# Fitting a nanobody to an arginine-rich helix of a YbaB/EbfC protein

An arginine projects from a helix of the target, with more arginines nearby and small hydrophobic residues a turn or two along. This target is a YbaB/EbfC DNA-binding family protein from Tomitella, and the binder is a 116-residue nanobody.

Target sequence: MADQGMTVESGDGMAAAVESAWTQVERLRGCAEQMRAAVGTGSSADGSVEAEVDGLGMPAALRLHEEVRALRGPELGARVVEAFAAASHDLARRHRAVQVELGLA

Starting nanobody: EVKLVESGGGLVQPGGSLRLSCAASGSSLLLAIMGWYRQTPGKQRDLVADISLGGSTYYGDSVKGRFTISRDNTKNTVYLQMNSLKPEDTAVYYCYGLSIGGVDYWGQGTQVTVSS

Here is the predicted structure of the unmutated complex.
């Protein structure tokens, strides 16, 4: 592809620069796809509510275990918020890991 | 396989300090994220703090200002400096690692007890 150790004045140097730039574009696309495909998961502190968020941070799943039957509405609401907050945290952590590969975090 | 080995737990009085260490072994690859979770009986593991390979940090609300996370990438080791400890900090502390490929790794846990 490009001459080893050659000056970048020639057409060989330009071709190598274009190939390198295209490789970087492909890495960015791959990272973006990994981030969109990631799923964040979390649960309330007592484990009674589990939640998932998709790669854009949108609610994707909510699971209520039998133990929630003993909770009043405000308590259940609090557990749902806990679960989604934990899921969002997990997503952010997974996004940071993907970004590390590119040197972005 | 990657192994995470915690050390530094123990018994301490309220207001005291402890420093936890966790070394990753069994792989030459650095973990993208390393950190600490803690668990009390009857509860799920709760995020304490984590730190990326690039140095970005996150802290749980209950430990902000009291705990400091750091890592030594040459030793593949993460540290948690815990100051101004409270009885509420009593828990089993688990070292955590997340690979670039998205694989989670957990240590066996070390007990921290804050009591008079």
């Amino acid at each position: 592809m490009a001459d080893q150790g050659m000056t970048v004045e020639s057409g060989d140097g330009m071709a190598a620069a274009v190939e390198s730039a295209w490789t970087q574009v492909e890495r960015l696309r791959g990272c973006a796809e990994q981030m969109r495909a990631a799923v964040g998961t979390g649960s309330s502190a007592d484990g009674s509510v589990e939640a998932e968020v998709d790669g854009l941070g949108m609610p994707a799943a909510l699971r209520l275990h039998e133990e929630v039957r003993a909770l009043r509405g405000p308590e259940l609401g609090a557990r749902v918020v806990e679960a989604f907050a934990a899921a969002s945290h997990d997503l952010a952590r997974r996004h940071r890991a993907v970004q590390v590969e590119l040197g972005l975090a | 396989e990657v192994k995470l080995v915690e050390s530094g737990g123990g018994l301490v009085q309220p207001g005291g300090s402890l420093r936890l260490s966790c070394a990753a072994s069994g792989s030459s690859l650095l973990l993208a994220i390393m950190g600490w979770y803690r668990q009390t009986p009857g509860k799920q593991r709760d995020l304490v703090a984590d730190i990326s390979l690039g140095g970005s940090t996150y802290y749980g609300d209950s430990v902000k200002g009291r705990f400091t996370i750091s890592r030594d990438n040459t030793k593949n080791t993460v540290y948690l400096q815990m100051n101004s400890l409270k009885p509420e900090d009593t828990a089993v502390y688990y070292c955590y690692g997340l690979s670039i490929g998205g694989v989670d790794y957990w240590g066996q846990g070390t007990q921290v007890t804050v009591s008079s």

Nothing here is measured: the structures are predicted, and each effect on binding is a computer model's judgment of the interface. Numbering is sequential along each chain rather than by an antibody scheme.

That arginine, target R93, initially meets binder I33, Y37, Y96 and L98. Every replacement below is made in the nanobody, and each mutant is compared with the baseline, the best design so far.

## Mutant 1

What follows from G to A at position 54, L to T at 98 and S to T at 99? Binder G54 forms a backbone hydrogen bond with target A105. In CDR3, L98 rests against target R93, R94 and A97, while S99 grazes A97.

Prediction: The mutant is far less likely to bind, by the model, and has no reliable pose. Losing leucine's hydrophobic surface may matter, but the replacements cannot be separated here.

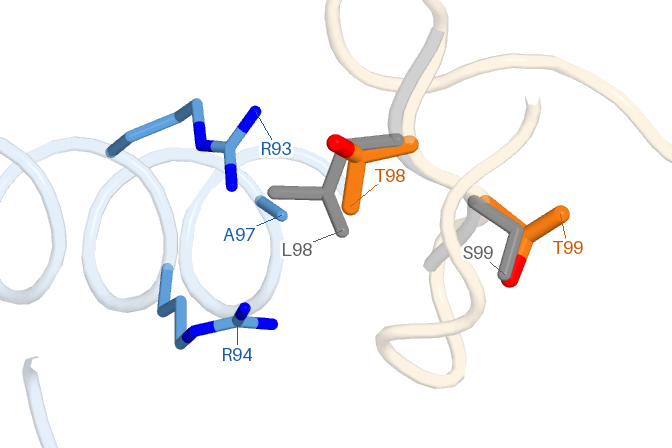
Binder L98T and S99T beside target R93, R94 and A97, with old side chains gray, new ones orange and target residues blue. Throughout, dashed lines are the polar contacts of just the one model drawn; only those that persist from model to model count as bonds in the text.

## Mutant 2

How does CDR2 take D to R at position 50, G to W at 54 and Y to L at 58? D50 forms a salt bridge with target R96, G54 bonds to target A105, and Y58 hydrogen-bonds to target H89 and lies against it.

Prediction: It underperforms badly in silico, and its placement is uncertain. Putting a positive charge opposite the target's arginines is one plausible cause.

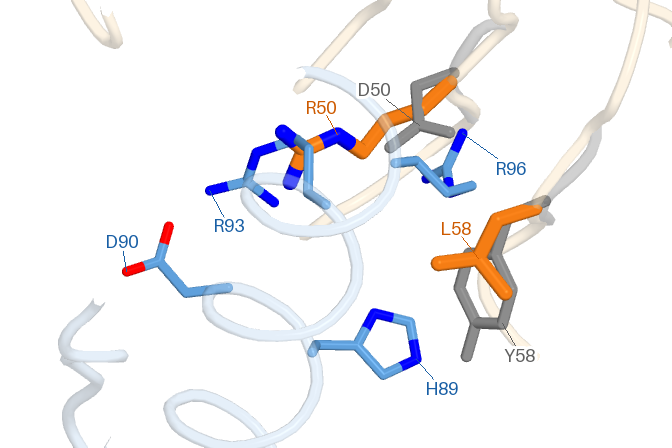
Binder D50R and Y58L, laid onto the earlier pose, with target H89, D90, R93 and R96.

## Mutant 3

What about A to P at position 32 alone? This CDR1 alanine sits against target A97 and V100.

Prediction: Affinity is expected to fall sharply, and no dependable pose emerges. Proline restricts the backbone, which may not suit the loop in this particular sequence, but no contacts are available to confirm that.

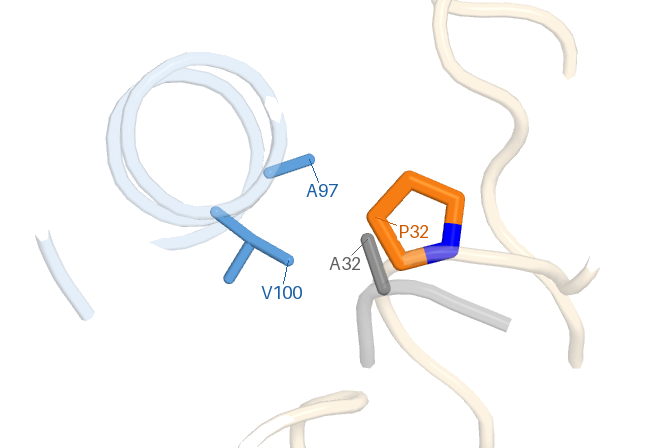
Binder A32P with target A97 and V100.

## Mutant 4

What comes of S to Q at position 52, G to I at 55, S to R at 99 and I to Y at 100? Binder S52 brushes target R96, V100 and A105, and G55 has no lasting contact. S99 grazes target A97, and I100 leans on target E101.

Prediction: The model rates binding much less likely and cannot place the nanobody confidently. Every replacement adds bulk, so crowding in CDR2 or CDR3 is possible.

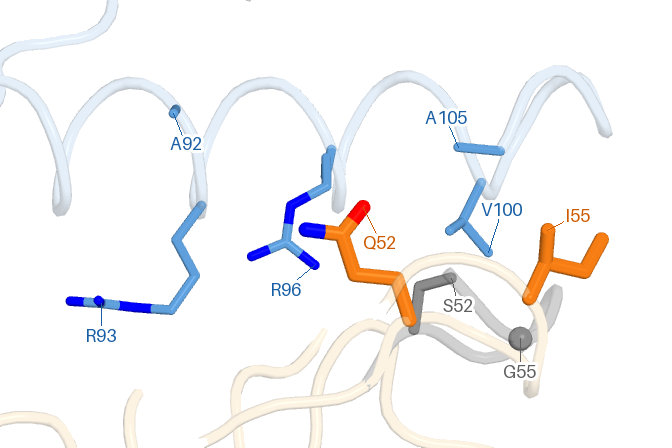
Binder S52Q and G55I, laid onto the earlier pose, with target A92, R93, R96, V100 and A105.

## Mutant 5

Does G to N at position 54 make a difference? The glycine's backbone bonds to A105, the target's last residue.

Prediction: The mutant performs about the same in silico, so the baseline stays. N54 makes no lasting contact, and binder Y58 loses its hydrogen bond to target H89. Both bonds therefore seem dispensable.

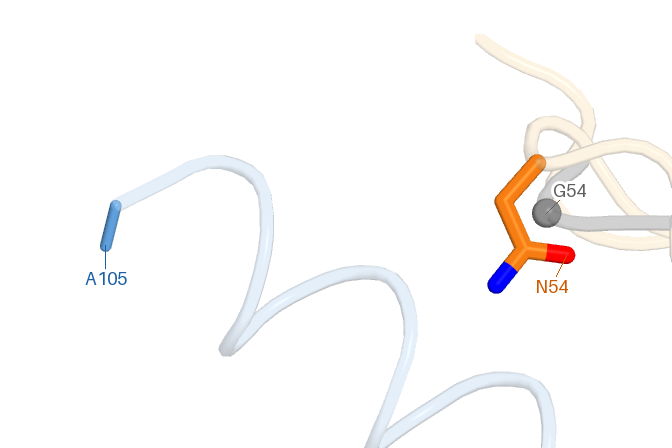
Binder G54N with target A105.

## Mutant 6

How does the design fare with A to G at position 32, L to F at 53, G to E at 54 and I to Y at 100? Binder A32 contacts target A97 and V100, L53 meets target V100, G54 bonds to target A105, and I100 touches target E101.

Prediction: A large drop in affinity is expected, with no trustworthy pose. The new aromatic rings may fit poorly against the helix, though any of the replacements could be responsible.

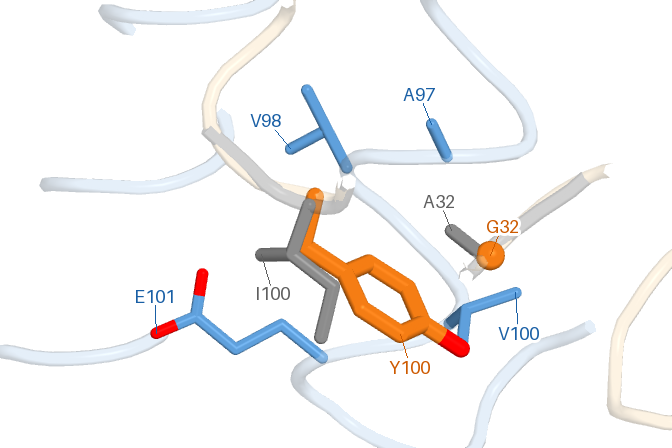
Binder I100Y and A32G, laid onto the earlier pose, with target A97, V98, V100 and E101.

## Mutant 7

What does L to V at position 98 do? The leucine lies against target R93, R94 and A97.

Prediction: This mutant falls far short of the baseline in silico, and its pose is unresolved. Arginines have hydrocarbon stems that a leucine can cover. Valine, shorter and branched closer to the backbone, probably cannot fill the same space.

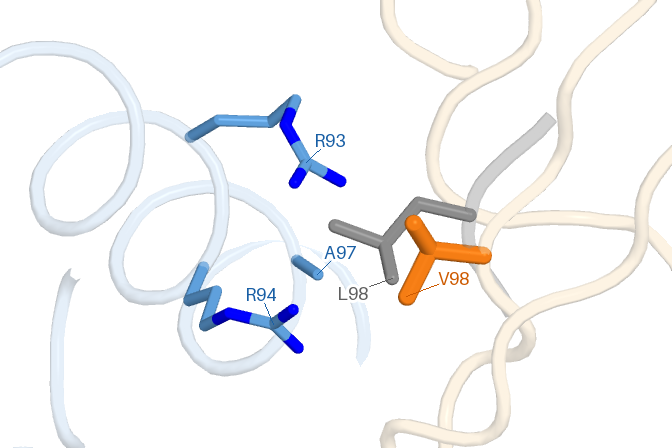
Binder L98V with target R93, R94 and A97.

## Mutant 8

And S to T at position 99 by itself? This CDR3 serine only skims target A97.

Prediction: The replacement is expected to enhance affinity, and the mutant becomes the baseline. T99 still only skims A97, and binder Y58 loses its bond to target H89, so the contacts do not explain the gain. Threonine may steady the loop. The result also suggests that mutant 1 suffers from its other replacements.

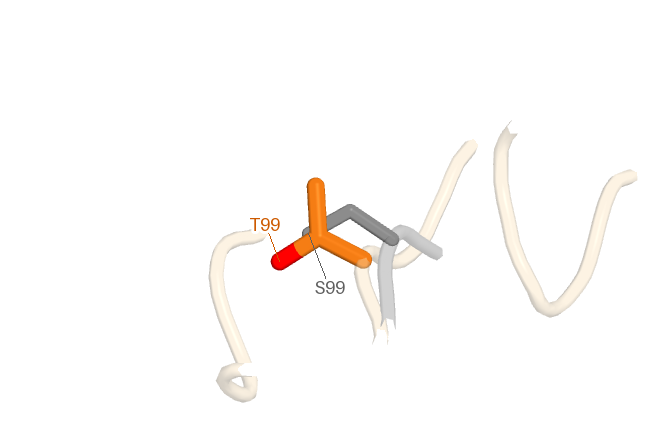
Binder S99T, with no target residue close enough to be drawn.

## Mutant 9

What happens with L to I at position 98, exchanging the leucine against target R93, R94 and A97 for its isomer?

Prediction: Binding becomes far less likely, by the model, and no convincing pose remains. Size and hydrophobicity are essentially unchanged, which points to shape. Isoleucine, valine and threonine all branch at the first side-chain carbon, whereas leucine branches farther out.

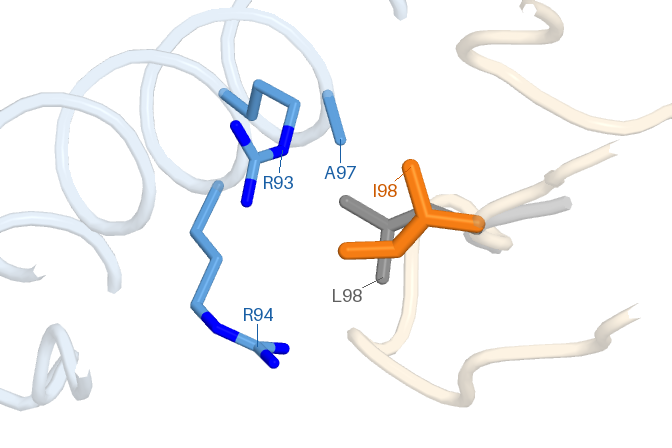
Binder L98I with target R93, R94 and A97.

## Mutant 10

What results from A to P at position 32, L to S at 53, Y to T at 58 and I to A at 100? Binder A32 rests on target A97 and V100, and L53 on V100. In this baseline, Y58 only brushes target H89 and R96, and binder I100 lightly touches target Q34, A97, V98 and E101.

Prediction: The mutant outperforms in silico and is carried forward whole. P32 keeps alanine's contacts, while S53 just grazes target V100. T58 gains a hydrogen bond to target R96 as binder S56 loses one. A100 sits against target E101, and its backbone bonds to target Q34.

Smaller side chains may let the loops settle closer, though no single replacement can take the credit. Given mutant 3, proline's effect appears to depend on the surrounding sequence.

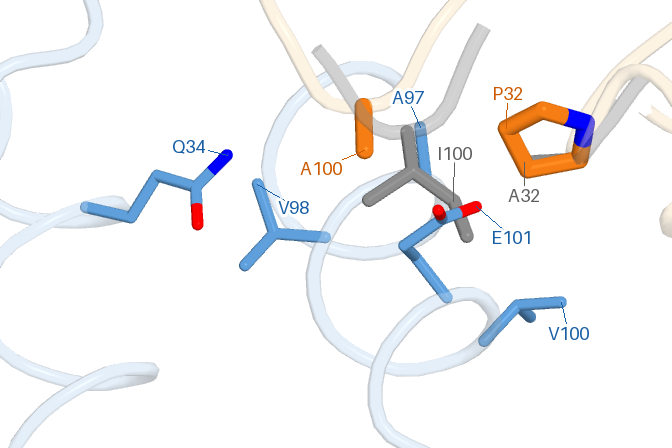
Binder I100A and A32P with target Q34, A97, V98, V100 and E101.

## Mutant 11

What if A to I at position 100 restores the original residue? The alanine contacts target E101 and bonds through its backbone to target Q34.

Prediction: The reversal is expected to reduce affinity greatly. I100 still meets E101, and binder Q44 gains contact with target A45, but the Q34 bond disappears. Alanine thus matters in this background, probably because its small size lets the backbone approach Q34.

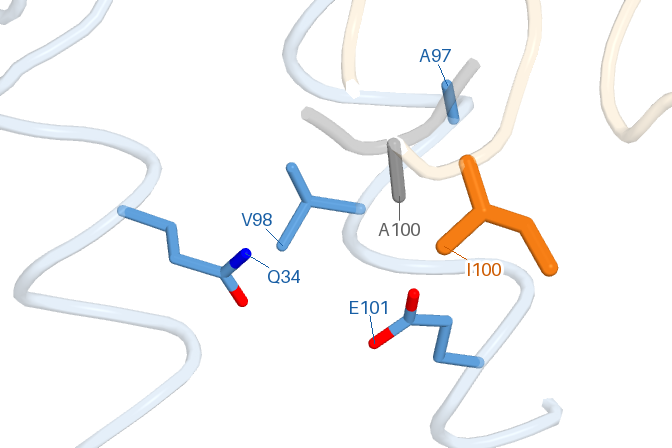
Binder A100I with target Q34, A97, V98 and E101.

## Mutant 12

Where do I to N at position 33, D to M at 50, S to D at 56 and D to P at 104 lead? Binder I33 covers target R93, R96 and A97, and S56 brushes R96. D50 now forms salt bridges with target R93 and R96, and D104 with target R94.

Prediction: The mutant underperforms by a wide margin in silico, with no settled pose. It gives up a central hydrophobic residue and both arginine-pairing aspartates, which the new D56 apparently cannot offset.

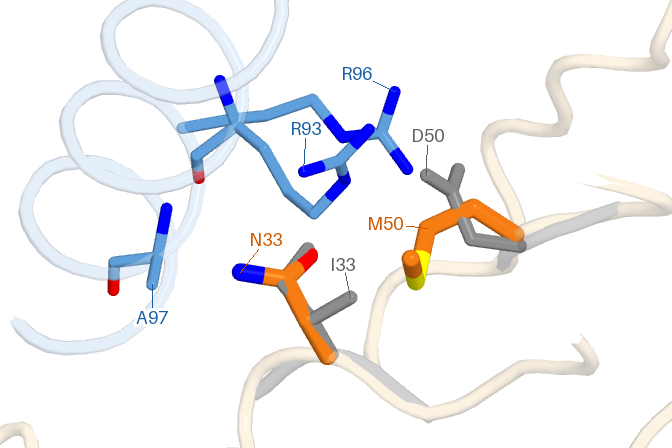
Binder I33N and D50M, laid onto the earlier pose, with target R93, R96 and A97.

## Mutant 13

What is the effect of S to T at position 28 and L to R at 30, both in CDR1, with G to N at 54? None of these residues holds a lasting target contact in the baseline.

Prediction: The mutant is more likely to bind, by the model, and becomes the baseline. R30 lies against target E101 and forms a salt bridge with it. T28 has no steady contact, N54 grazes target V100, and binder T58 loses its bond to target R96. The new charge pair is the likeliest explanation, although R30 is not tested alone.

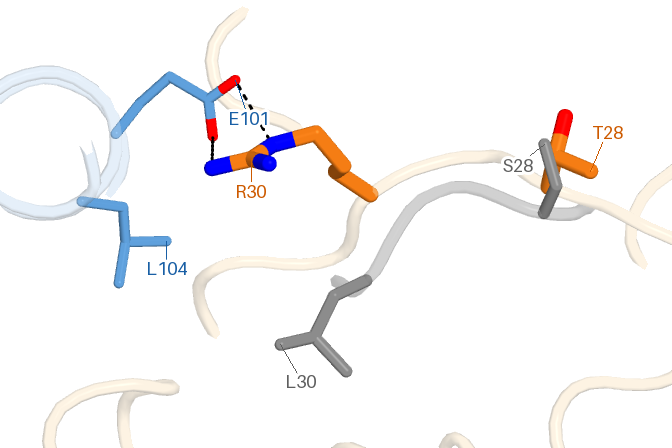
Binder L30R and S28T with target E101 and L104.

## Mutant 14

How does D to N at position 50 compare? The aspartate here forms a salt bridge with target R93.

Prediction: Affinity is expected to decline. N50 makes only glancing contact with R93, though binder S56 regains its hydrogen bond to target R96. Asparagine keeps aspartate's approximate shape without its charge, so the charge seems to be what counts.

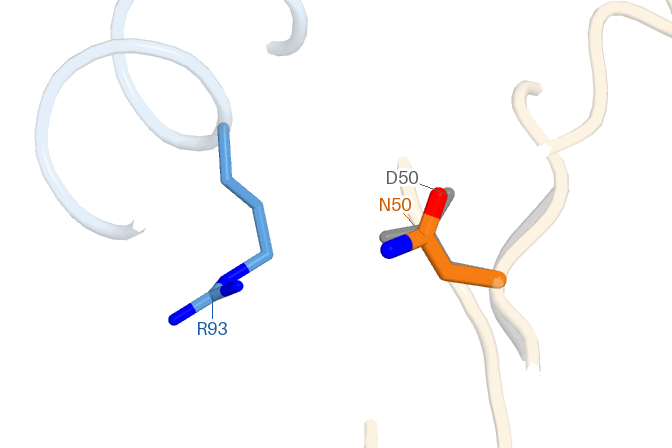
Binder D50N with target R93.

## Mutant 15

What follows R to A at position 30, I to M at 33 and D to P at 104? Binder R30 pairs with target E101, I33 lies on target R93, R96 and A97, and D104 pairs with target R94.

Prediction: The model finds binding much less likely and offers no firm pose. Removing the charged partners of E101 and R94 could explain this, as could methionine's different shape or proline's constraint on CDR3.

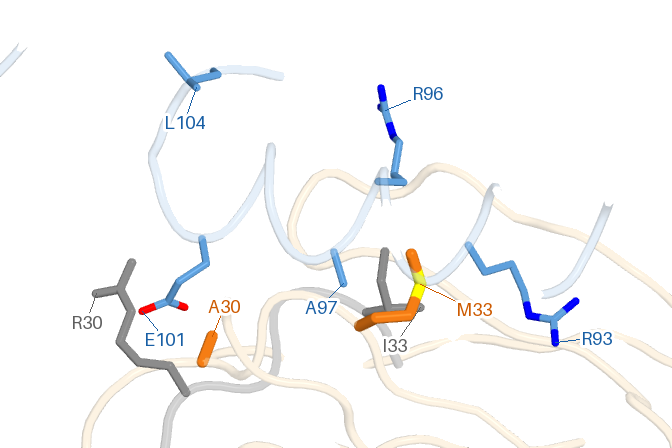
Binder I33M and R30A with target R93, R96, A97, E101 and L104.

## Mutant 16

What does Y to F at position 96 change? This binder tyrosine, at the base of CDR3, rests against target R93.

Prediction: The mutant underperforms in silico. F96 still rests against R93, so the contacts leave the loss unexplained. The hydroxyl may favor the polar surroundings or support the nanobody's own structure.

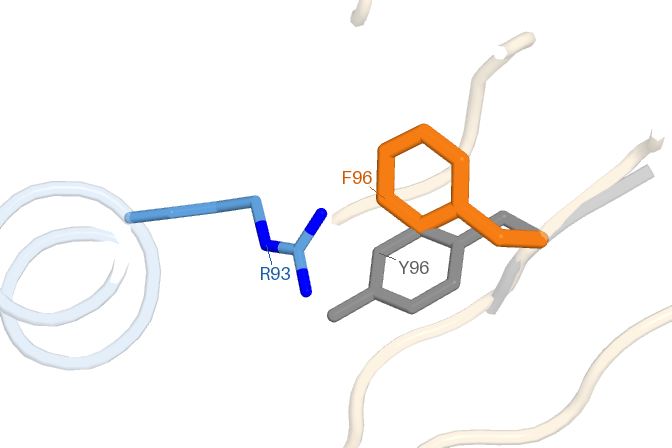
Binder Y96F with target R93.

## The best design

Mutant 13 is the best overall, with a confidently modelled interface and a far better predicted chance of binding than the start. It carries T99 from mutant 8, then P32, S53, T58 and A100 from mutant 10, plus its own T28, R30 and N54.

Final nanobody: EVKLVESGGGLVQPGGSLRLSCAASGSTLRLPIMGWYRQTPGKQRDLVADISSNGSTTYGDSVKGRFTISRDNTKNTVYLQMNSLKPEDTAVYYCYGLTAGGVDYWGQGTQVTVSS

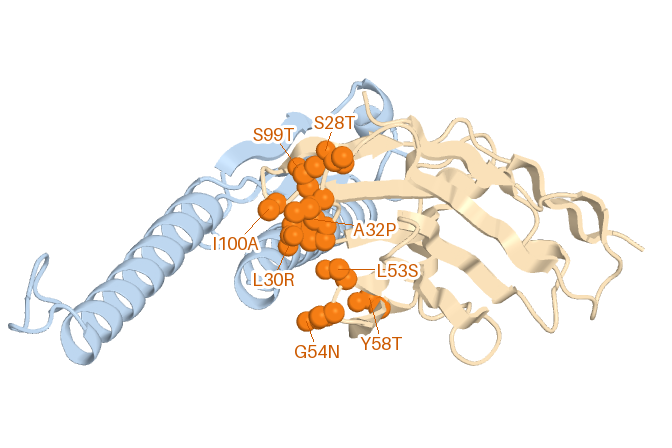
The whole final complex, with the target pale blue, the binder pale orange and side chains that differ from the start as orange spheres.

## What this target wants

The predictions favor surrounding the target's arginines with both negative charge and nonpolar surface. Binder D50 pairs with target R93, which also takes a hydrogen bond from Y37 and contact from binder Y96, where tyrosine beats phenylalanine. Target R94 meets binder D104 and the backbone of G102. Binder I33 and L98 cover the arginines and target A97, with leucine strongly preferred at 98.

Farther along the helix, the model favors a positive residue at binder position 30 facing target E101, threonine at 99, and a small residue at 100 whose backbone can reach target Q34. Binder P32 and S52 contact target V100, while framework Q44 bonds to the target's loop at A45. The support for R30, I33 and D104 comes only from their contacts and from combined replacements.

The predictions argue against early-branching side chains at binder position 98, bulk at 100, loss of the negative charge at 50, and adding proline at 32 on its own.